Researcher: The surface this nanobody covers on Bacillus pumilus acylphosphatase spans a helix, nearby loops and the C-terminal strand.

The target is: MIHYHAIITGRVQGVGFRYFVQGEAVNRGMKGWVRNTDEGHVELKVEGEQQEVLDFLKTVRKGSPFSKVTDMQMEQLPEFAHYQDFRIKG

The starting binder is: EVQLVESGGGLVQPGRSLTLSCAASGFTISGYAVGWYRQAPGKQRELVAAIDSEGTGYADSVKGRFTISRDNAKNSIYLQMNSLRPEDTALYYCAIWRPLRDSSGEYFRKIYWGQGTQVTVSS

A model of the two together, with the target as the first chain:
């Protein structure tokens, strides 16, 4: 089980992107959250089985047809938050 | 309790059309983000179309062929699917993003799924 923090940059605050992220997370049994930031980015935190988390992050980096992801900064976190579901904040 | 029931699926020949419906109960859909997902055999569930406060969006694979709509008076969500192809074969789910408050009073959105309706496009 691993825990990641990511900041996604690009045309990512439009229709469907956060809903795409949440759907992908739920499909893989991931827990965490996603939100729009005031700077125009998308921020997420995710916990789950290592391979599923890495596959999820790869899918998010690729983006959805609703978005144009240009960059993704990721950091593995040492401590777990024990999220109960995957939410869109805000 | 939130319930979503999809209908309108079936077996159709390539090039034909279908309209999927999703009836919501337990809340009114007016003002909420709504969408349609699909899951082909052996594939991950993918977002096909969505409506939210920012507008309407479609996956590239269906753009120009599928149209999402809602009828708030009937508390229902629709997906008009034209020019169907064998690769559109999938279990189709409607989805709603319901706003809730957490224990600290902050808003978040939780996704709710229907049971799905099967669409099979085959000659």
């Amino acid at each position: 089980m691993i825990h990641y923090h990511a900041i996604i940059t690009g045309r990512v605050q439009g229709v469907g992107f956060r809903y795409f992220v949440q759907g992908e997370a739920v499909n893989r049994g991931m827990k965490g959250w996603v939100r729009n930031t005031d700077e125009g980015h998308v921020e997420l935190k995710v916990e789950g089985e290592q391979q599923e988390v890495l596959d999820f992050l790869k899918t998010v980096r690729k983006g959805s047809p609703f978005s144009k992801v240009t960059d993704m900064q990721m950091e593995q976190l040492p401590e777990f938050a024990h999220y109960q579901d995957f939410r869109i904040k805000g | 309790e939130v319930q979503l029931v999809e209908s309108g699926g079936g077996l159709v020949q390539p090039g034909r059309s279908l309209t999927l419906s999703c009836a919501a109960s337990g809340f009114t859909i007016s003002g909420y983000a709504v969408g349609w997902y699909r899951q082909a055999p052996g594939k991950q569930r993918e977002l096909v179309a969505a409506i939210d406060s920012e507008g309407t969006g479609y996956a590239d694979s269906v753009k120009g062929r599928f149209t999402i709509s809602r009828d708030n008076a009937k508390n229902s969500i629709y997906l008009q699917m034209n020019s169907l192809r064998p690769e559109d074969t999938a279990l189709y789910y409607c989805a709603i993003w319901r706003p809730l408050r957490d224990s600290s009073g902050e808003y978040f959105r939780k996704i709710y799924w229907g049971q799905g309706t099967q669409v099979t496009v085959s000659s």

Modeller: The structures and all effects on binding are computed, not measured. Numbering is sequential along each chain, with no antibody scheme. Each candidate is built from and compared with the reference, the best design so far.

Researcher: In CDR3, Trp97 rests on target Tyr19 and hydrogen-bonds to Gln22, while Phe108 lies against target Arg87. Which way does binding move with Trp97→Leu and Phe108→Tyr?

Modeller: Downward, in the prediction, and no reliable pose emerges. Leucine lacks tryptophan's broad ring and side-chain donor, which may matter, but neither mutation is isolated.

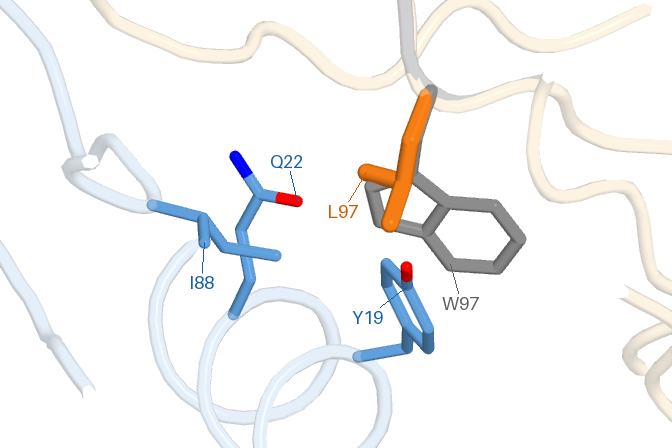
Trp97→Leu overlaid on the earlier pose near target Tyr19 and Gln22, with the old side chain gray, the new orange and the target blue. These views use one predicted model apiece and draw its polar contacts as dashes; the discussion ignores those that don't recur across predictions.

Researcher: Binder Arg109 contacts target Gln22, Ile88 and Gly90, and sits near the like-charged Arg18. Does Trp97→Val with Arg109→Val retain, exceed or fall short of the reference's binding?

Modeller: It is predicted to fall short, with uncertain placement. Short valines probably cannot fill the space these large residues leave.

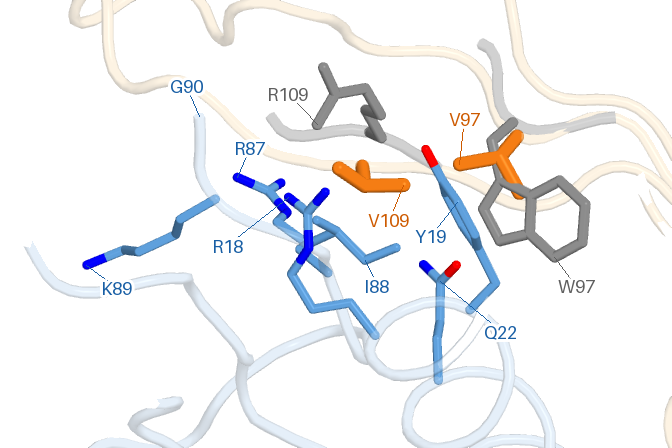
Arg109→Val and Trp97→Val overlaid on the earlier pose near target Tyr19, Gln22 and Ile88.

Researcher: In CDR2, Ala50 grazes target Val15, and Asp52 lies against Val15 and Tyr19. How do Ala50→Ile and Asp52→Glu affect affinity?

Modeller: Predicted affinity increases, and this becomes the reference. Ile50 meets target Tyr19. Glu52 hydrogen-bonds to the target backbone at Val15 and Gly16 and forms a salt bridge with Arg18. Its extra methylene plausibly brings the carboxylate within reach, though Ile50 may share the credit.

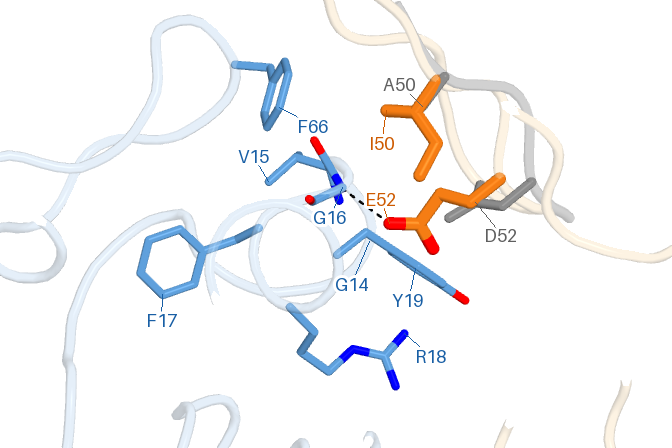
Asp52→Glu and Ala50→Ile beside target Gly14 through Tyr19.

Researcher: Binder Gly55 skims target Gly14, while Tyr58 and Ala59 brush target Pro65 and Phe66. Where does binding go with Gly55→Asn, Tyr58→Phe and Ala59→Met?

Modeller: Predicted binding stays about flat, so the reference stands. These CDR2 contacts remain marginal, which may explain it.

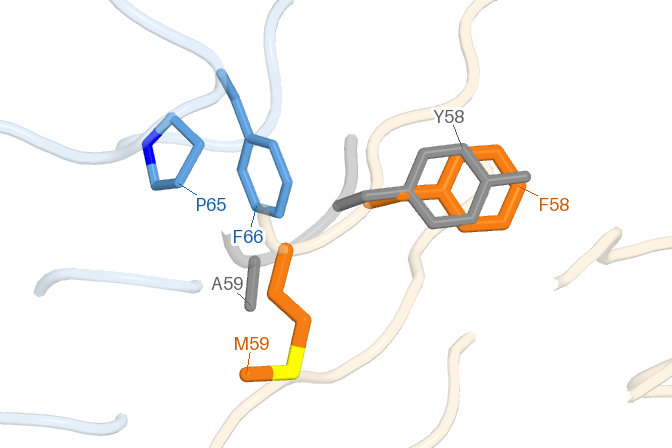
Ala59→Met and Tyr58→Phe near target Pro65 and Phe66.

Researcher: Glu52 holds the target's Val15 loop and Arg18, and Phe108 touches its Arg87. Does Glu52→Ser with Phe108→Tyr retain binding?

Modeller: It roughly does, as modelled, and the reference is unchanged. Tyr108 still meets Arg87. Ser52 keeps only the Tyr19 contact, but binder Glu54 takes over the backbone hydrogen bonds to Val15 and Gly16, so a neighbouring carboxylate may compensate.

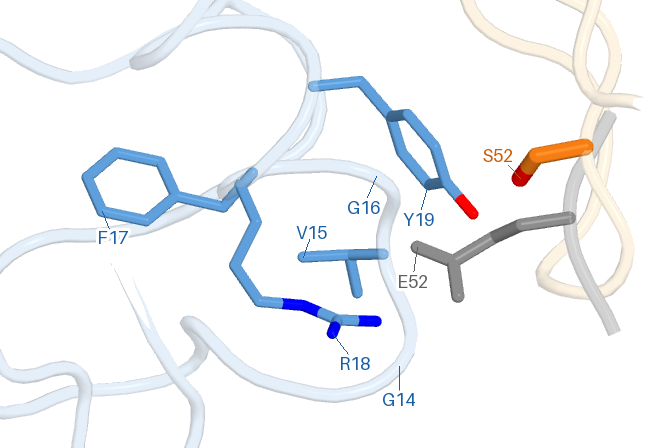
Glu52→Ser beside target Val15, Gly16, Arg18 and Tyr19.

Researcher: Ala59 skirts target Pro65 and Phe66, while Arg109 now hydrogen-bonds to target Tyr19, Ile88 and Gly90. What do Ala59→Tyr and Arg109→Asn do to affinity?

Modeller: Computed affinity decreases. Tyr59 makes only glancing contact. Asn109 hydrogen-bonds to Ile88's backbone but loses the packing there and the bonds to Tyr19 and Gly90, perhaps because it is too small.

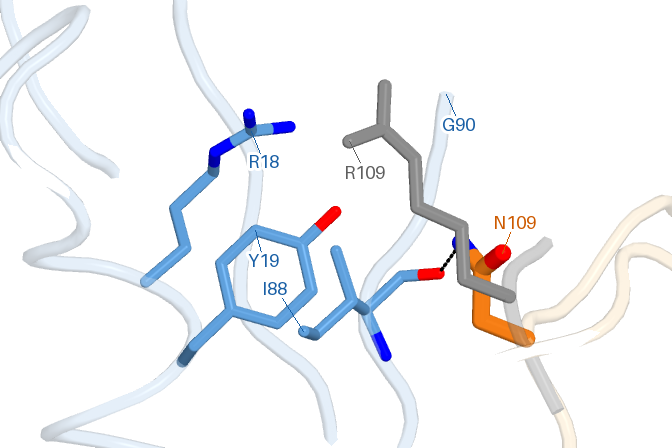
Arg109→Asn near target Tyr19, Ile88 and Gly90.

Researcher: Binder Arg98 has no lasting target contact, whereas Trp97 and Arg109 both touch target Tyr19. Which direction does binding take with Trp97→Val, Arg98→Leu and Arg109→Val?

Modeller: Steeply downward, by prediction. Without a dependable pose, I can only infer that the valines again remove useful packing.

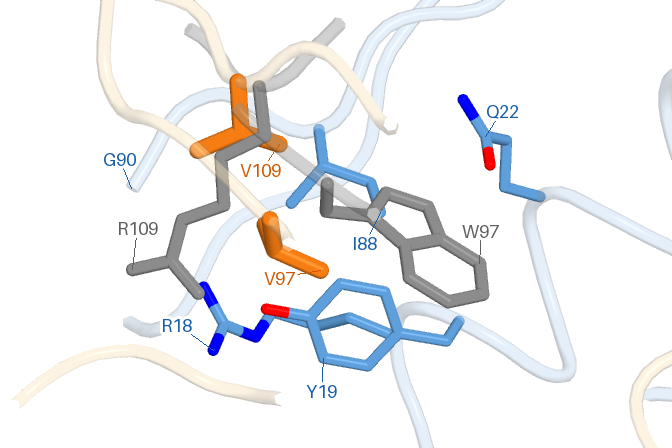
Arg109→Val and Trp97→Val with target Tyr19, Gln22 and Ile88.

Researcher: Gly57 and Tyr58 lightly touch target Phe66, and Trp97 engages Tyr19 and Gln22. How does a candidate with Gly57→Trp, Tyr58→Met and Trp97→Gly compare with the reference?

Modeller: Its predicted binding falls far short, and its placement is unresolved. Deleting the Trp97 side chain is a likely cause, though the CDR2 mutations could contribute.

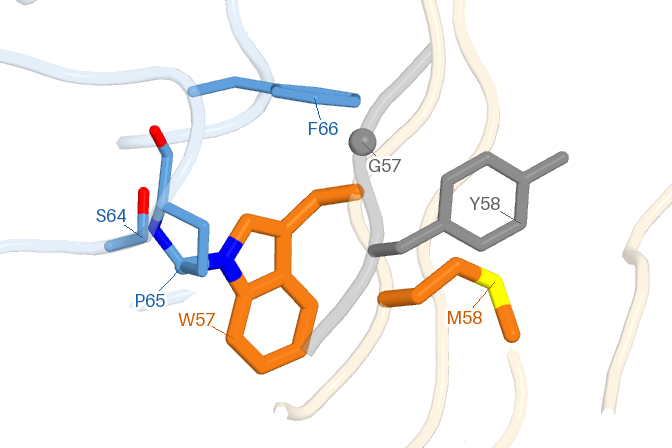
Gly57→Trp and Tyr58→Met near target Ser64, Pro65 and Phe66.

Researcher: Binder Asp102 forms a salt bridge with target Arg87, which Phe108 also touches, and Arg109 lies on Ile88. What is the effect of Asp102→Trp, Phe108→His and Arg109→Glu?

Modeller: Expected affinity decreases, with no trustworthy pose to inspect. Tryptophan cannot keep that salt bridge, and any attraction between Glu109 and target Arg18 seems insufficient to offset the losses.

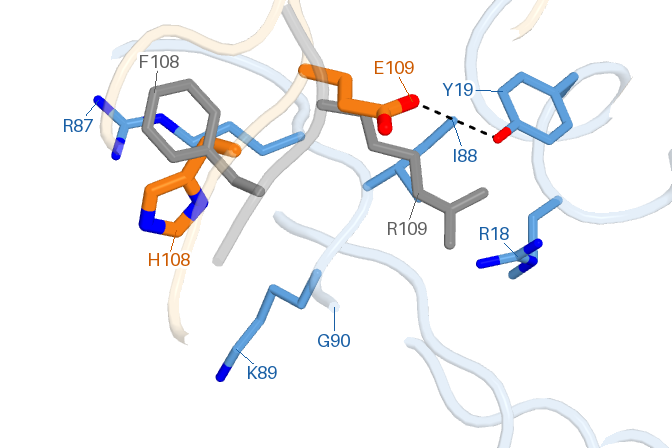
Arg109→Glu and Phe108→His near target Arg18, Arg87 and Ile88.

Researcher: With Trp97 spanning target Tyr19 and Gln22, and Phe108 on Arg87, where do Trp97→Tyr and Phe108→Met move binding?

Modeller: Downward, as computed. Met108 touches target Arg87 and Lys89. Tyr97 stays against Tyr19 but loses the Gln22 hydrogen bond, suggesting that an aromatic ring alone may not replace tryptophan.

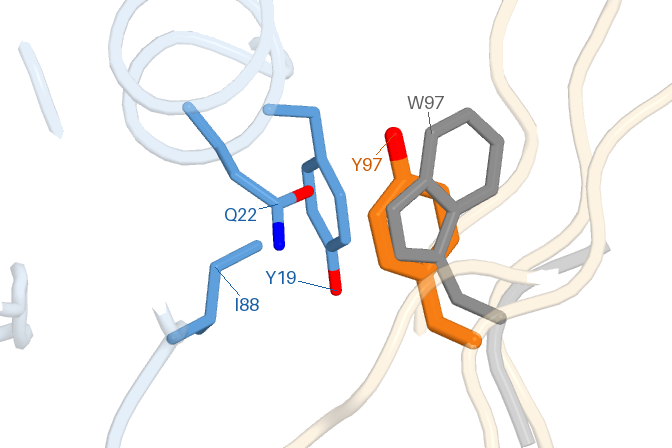
Trp97→Tyr beside target Tyr19, Gln22 and Ile88.

Researcher: In CDR3, Tyr107 pairs backbones with target Gly90, Phe108 meets Arg87, and Ile111 currently has no stable contact. How does affinity respond to Tyr107→Arg, Phe108→Tyr and Ile111→Asn?

Modeller: It is predicted to increase, and all three enter the reference. Arg107 and Tyr108 keep the old contacts, Asn111 grazes target Gln22, and binder Glu106 now leans on target Lys89. CDR3 may settle better along the strand, but these small shifts don't clearly explain the gain.

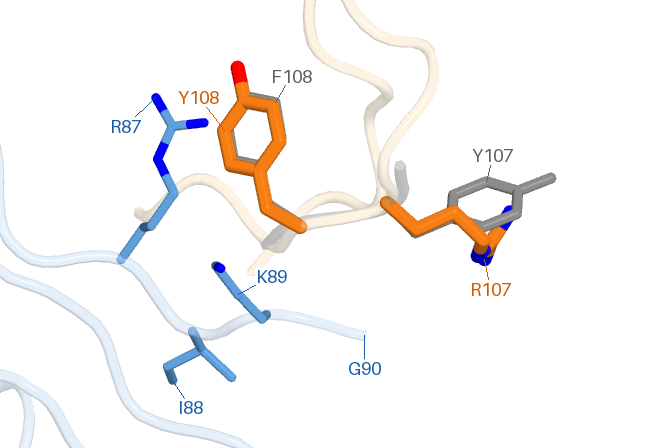
Phe108→Tyr and Tyr107→Arg along target Arg87 through Gly90.

Researcher: Ala33 in CDR1 touches target Tyr19, and Glu52 bonds to the Val15 loop and Arg18. Does Ala33→Leu with Glu52→Ile match the reference?

Modeller: It falls short in predicted binding. Leu33 still meets Tyr19, but Ile52 merely rests against Val15. Losing the carboxylate's hydrogen bonds and salt bridge is the likely cost.

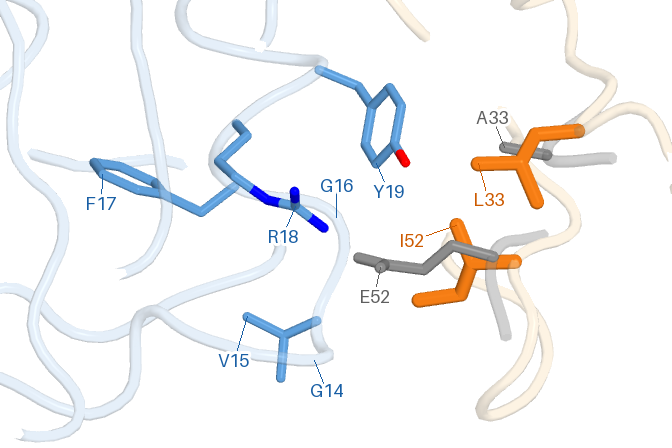
Glu52→Ile and Ala33→Leu near target Val15, Arg18 and Tyr19.

Researcher: From those same contacts, plus Ala59's light touch on target Pro65 and Phe66, which way do Ala33→Pro, Glu52→Arg and Ala59→Gly take binding?

Modeller: Sharply downward, in the prediction. Pro33 and Gly59 keep similar contacts. Arg52 hydrogen-bonds to target Gly14's backbone but replaces Arg18's acidic partner with a positive charge. That reversal probably hurts, and proline or glycine could also disturb the binder's backbone.

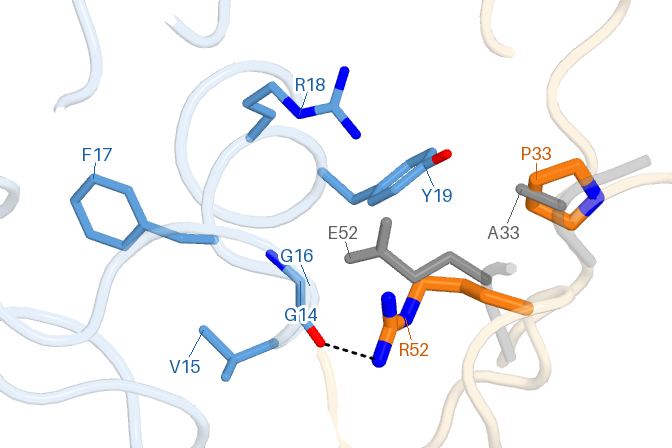
Glu52→Arg and Ala33→Pro near target Gly14, Arg18 and Tyr19.

Researcher: Gly57 skims target Val15 and Phe66, while Arg109 bonds to Tyr19, Ile88 and Gly90. What happens to affinity with Gly57→Gln and Arg109→Phe?

Modeller: Modelled affinity decreases. Gln57 presses against Val15 and Phe66. Phe109 keeps the backbone pairing and packing with Ile88 but drops the other hydrogen bonds. Either that loss or the new bulk at position 57 could be responsible.

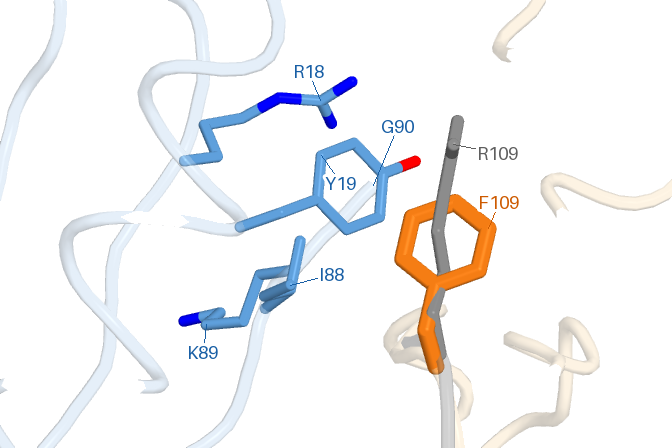
Arg109→Phe beside target Arg18, Tyr19, Ile88 and Gly90.

Researcher: Binder Glu54 lies against target Gly14, and Tyr108 against Arg87. Does Glu54→Asp with Tyr108→Asn hold the reference's level of binding?

Modeller: It is expected to fall short. Asp54 hardly reaches Gly14, while Asn108 still touches Arg87. The shorter side chains probably offer less packing, including the loss of a ring against arginine.

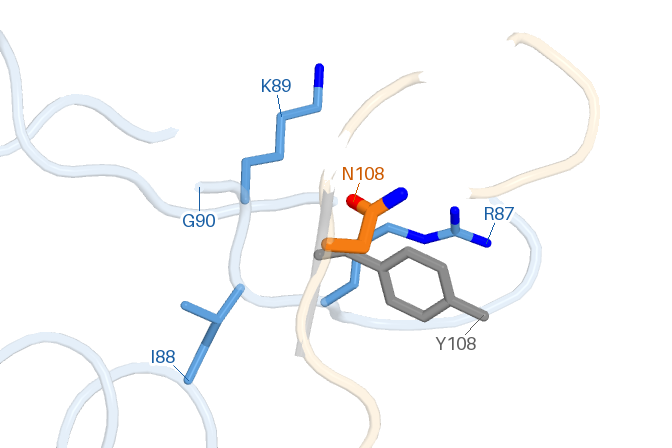
Tyr108→Asn beside target Arg87 through Gly90.

Researcher: Ile50 and Trp97 both lean on target Tyr19, with Trp97 also bonding to Gln22. Where does binding go with Ile50→Leu and Trp97→Asn?

Modeller: Far downward, by prediction. Leu50 contacts target Gly16 and Tyr19. Asn97 touches Tyr19 but loses Gln22, and binder Leu47 and Arg109 lose their Tyr19 interactions. Tryptophan may help organise this whole patch, though it never changes alone.

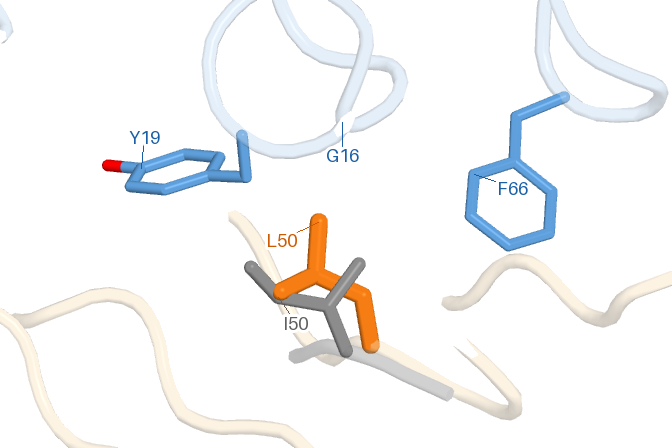
Ile50→Leu near target Gly16, Tyr19 and Phe66.

Researcher: Ala59 brushes target Pro65 and Phe66, and Glu106 has a salt bridge with target Lys89. How do Ala59→Leu and Glu106→Gln affect affinity?

Modeller: There is no discernible predicted effect, so the reference stays. Leu59 only grazes Pro65, and Gln106 scarcely meets Lys89. That salt bridge appears dispensable here.

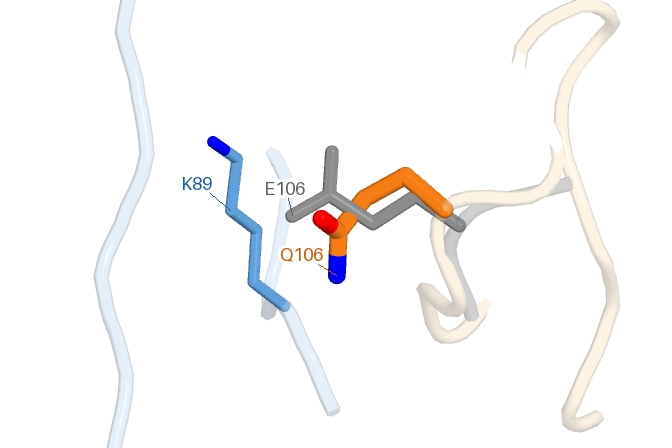
Glu106→Gln beside target Lys89.

Researcher: Gly55 just reaches target Gly14, and Arg109 bonds to Tyr19, Ile88 and Gly90 near Arg18. Does Gly55→Asn with Arg109→Phe retain, exceed or fall short of the reference's binding?

Modeller: It is predicted to exceed it by far, and becomes the reference. Asn55 hydrogen-bonds to Gly14's backbone, and Phe109 holds Ile88 without placing a positive charge near Arg18. Binder Ile50 also gains contact with target Phe66, and Glu52 packs against Gly16.

The new bond and reduced repulsion plausibly help. Yet Asn55 also appears in a neutral candidate and Phe109 in a poorer one, so their value seems to depend on the accompanying mutations.

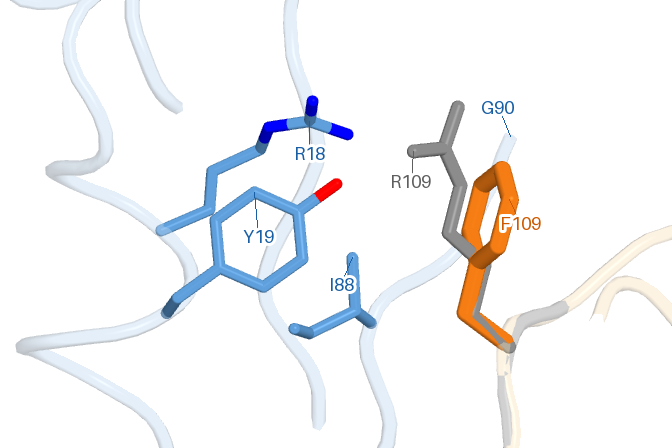
Arg109→Phe near target Arg18, Tyr19, Ile88 and Gly90.

Researcher: Which design is best overall?

Modeller: That one, with predicted binding far better than the starting design's. It carries Ala50→Ile, Asp52→Glu, Gly55→Asn, Tyr107→Arg, Phe108→Tyr, Arg109→Phe and Ile111→Asn.

Its sequence is: EVQLVESGGGLVQPGRSLTLSCAASGFTISGYAVGWYRQAPGKQRELVAIIESENTGYADSVKGRFTISRDNAKNSIYLQMNSLRPEDTALYYCAIWRPLRDSSGERYFKNYWGQGTQVTVSS

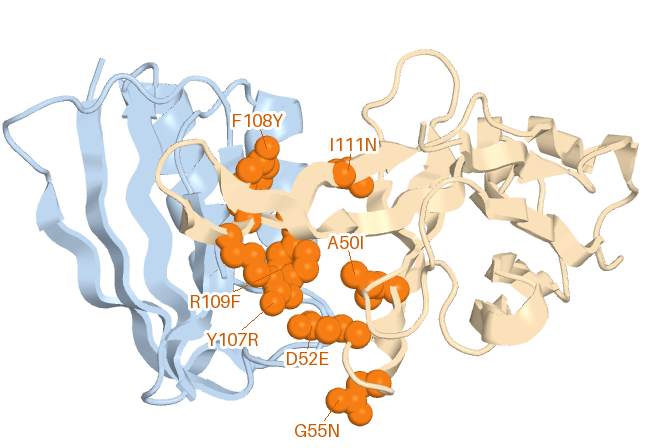
The whole final complex, with the target pale blue, the binder pale orange and the mutated side chains as orange spheres.

Researcher: What does this target want from a binder?

Modeller: On the helix, the predictions favor surrounding target Tyr19 with hydrophobic side chains from binder Ala33, Leu47, Ile50 and Trp97, with the tryptophan also bonding to target Gln22. At the preceding loop, they favor an acid long enough to reach the backbone and Arg18, as binder Glu52 does, with Asn55 bonding to target Gly14. Along the C-terminal strand, they favor backbone pairing through binder positions 107 and 109, an aromatic residue at 108 against target Arg87, and a large side chain at 109 against target Ile88, best seen with Phe109 alongside Asn55.

They argue against replacing Trp97, putting isoleucine or arginine at 52, or making 109 small or acidic, while position 59 and the charge at 106 appear to matter little. Because every candidate combines mutations, these preferences remain inferences.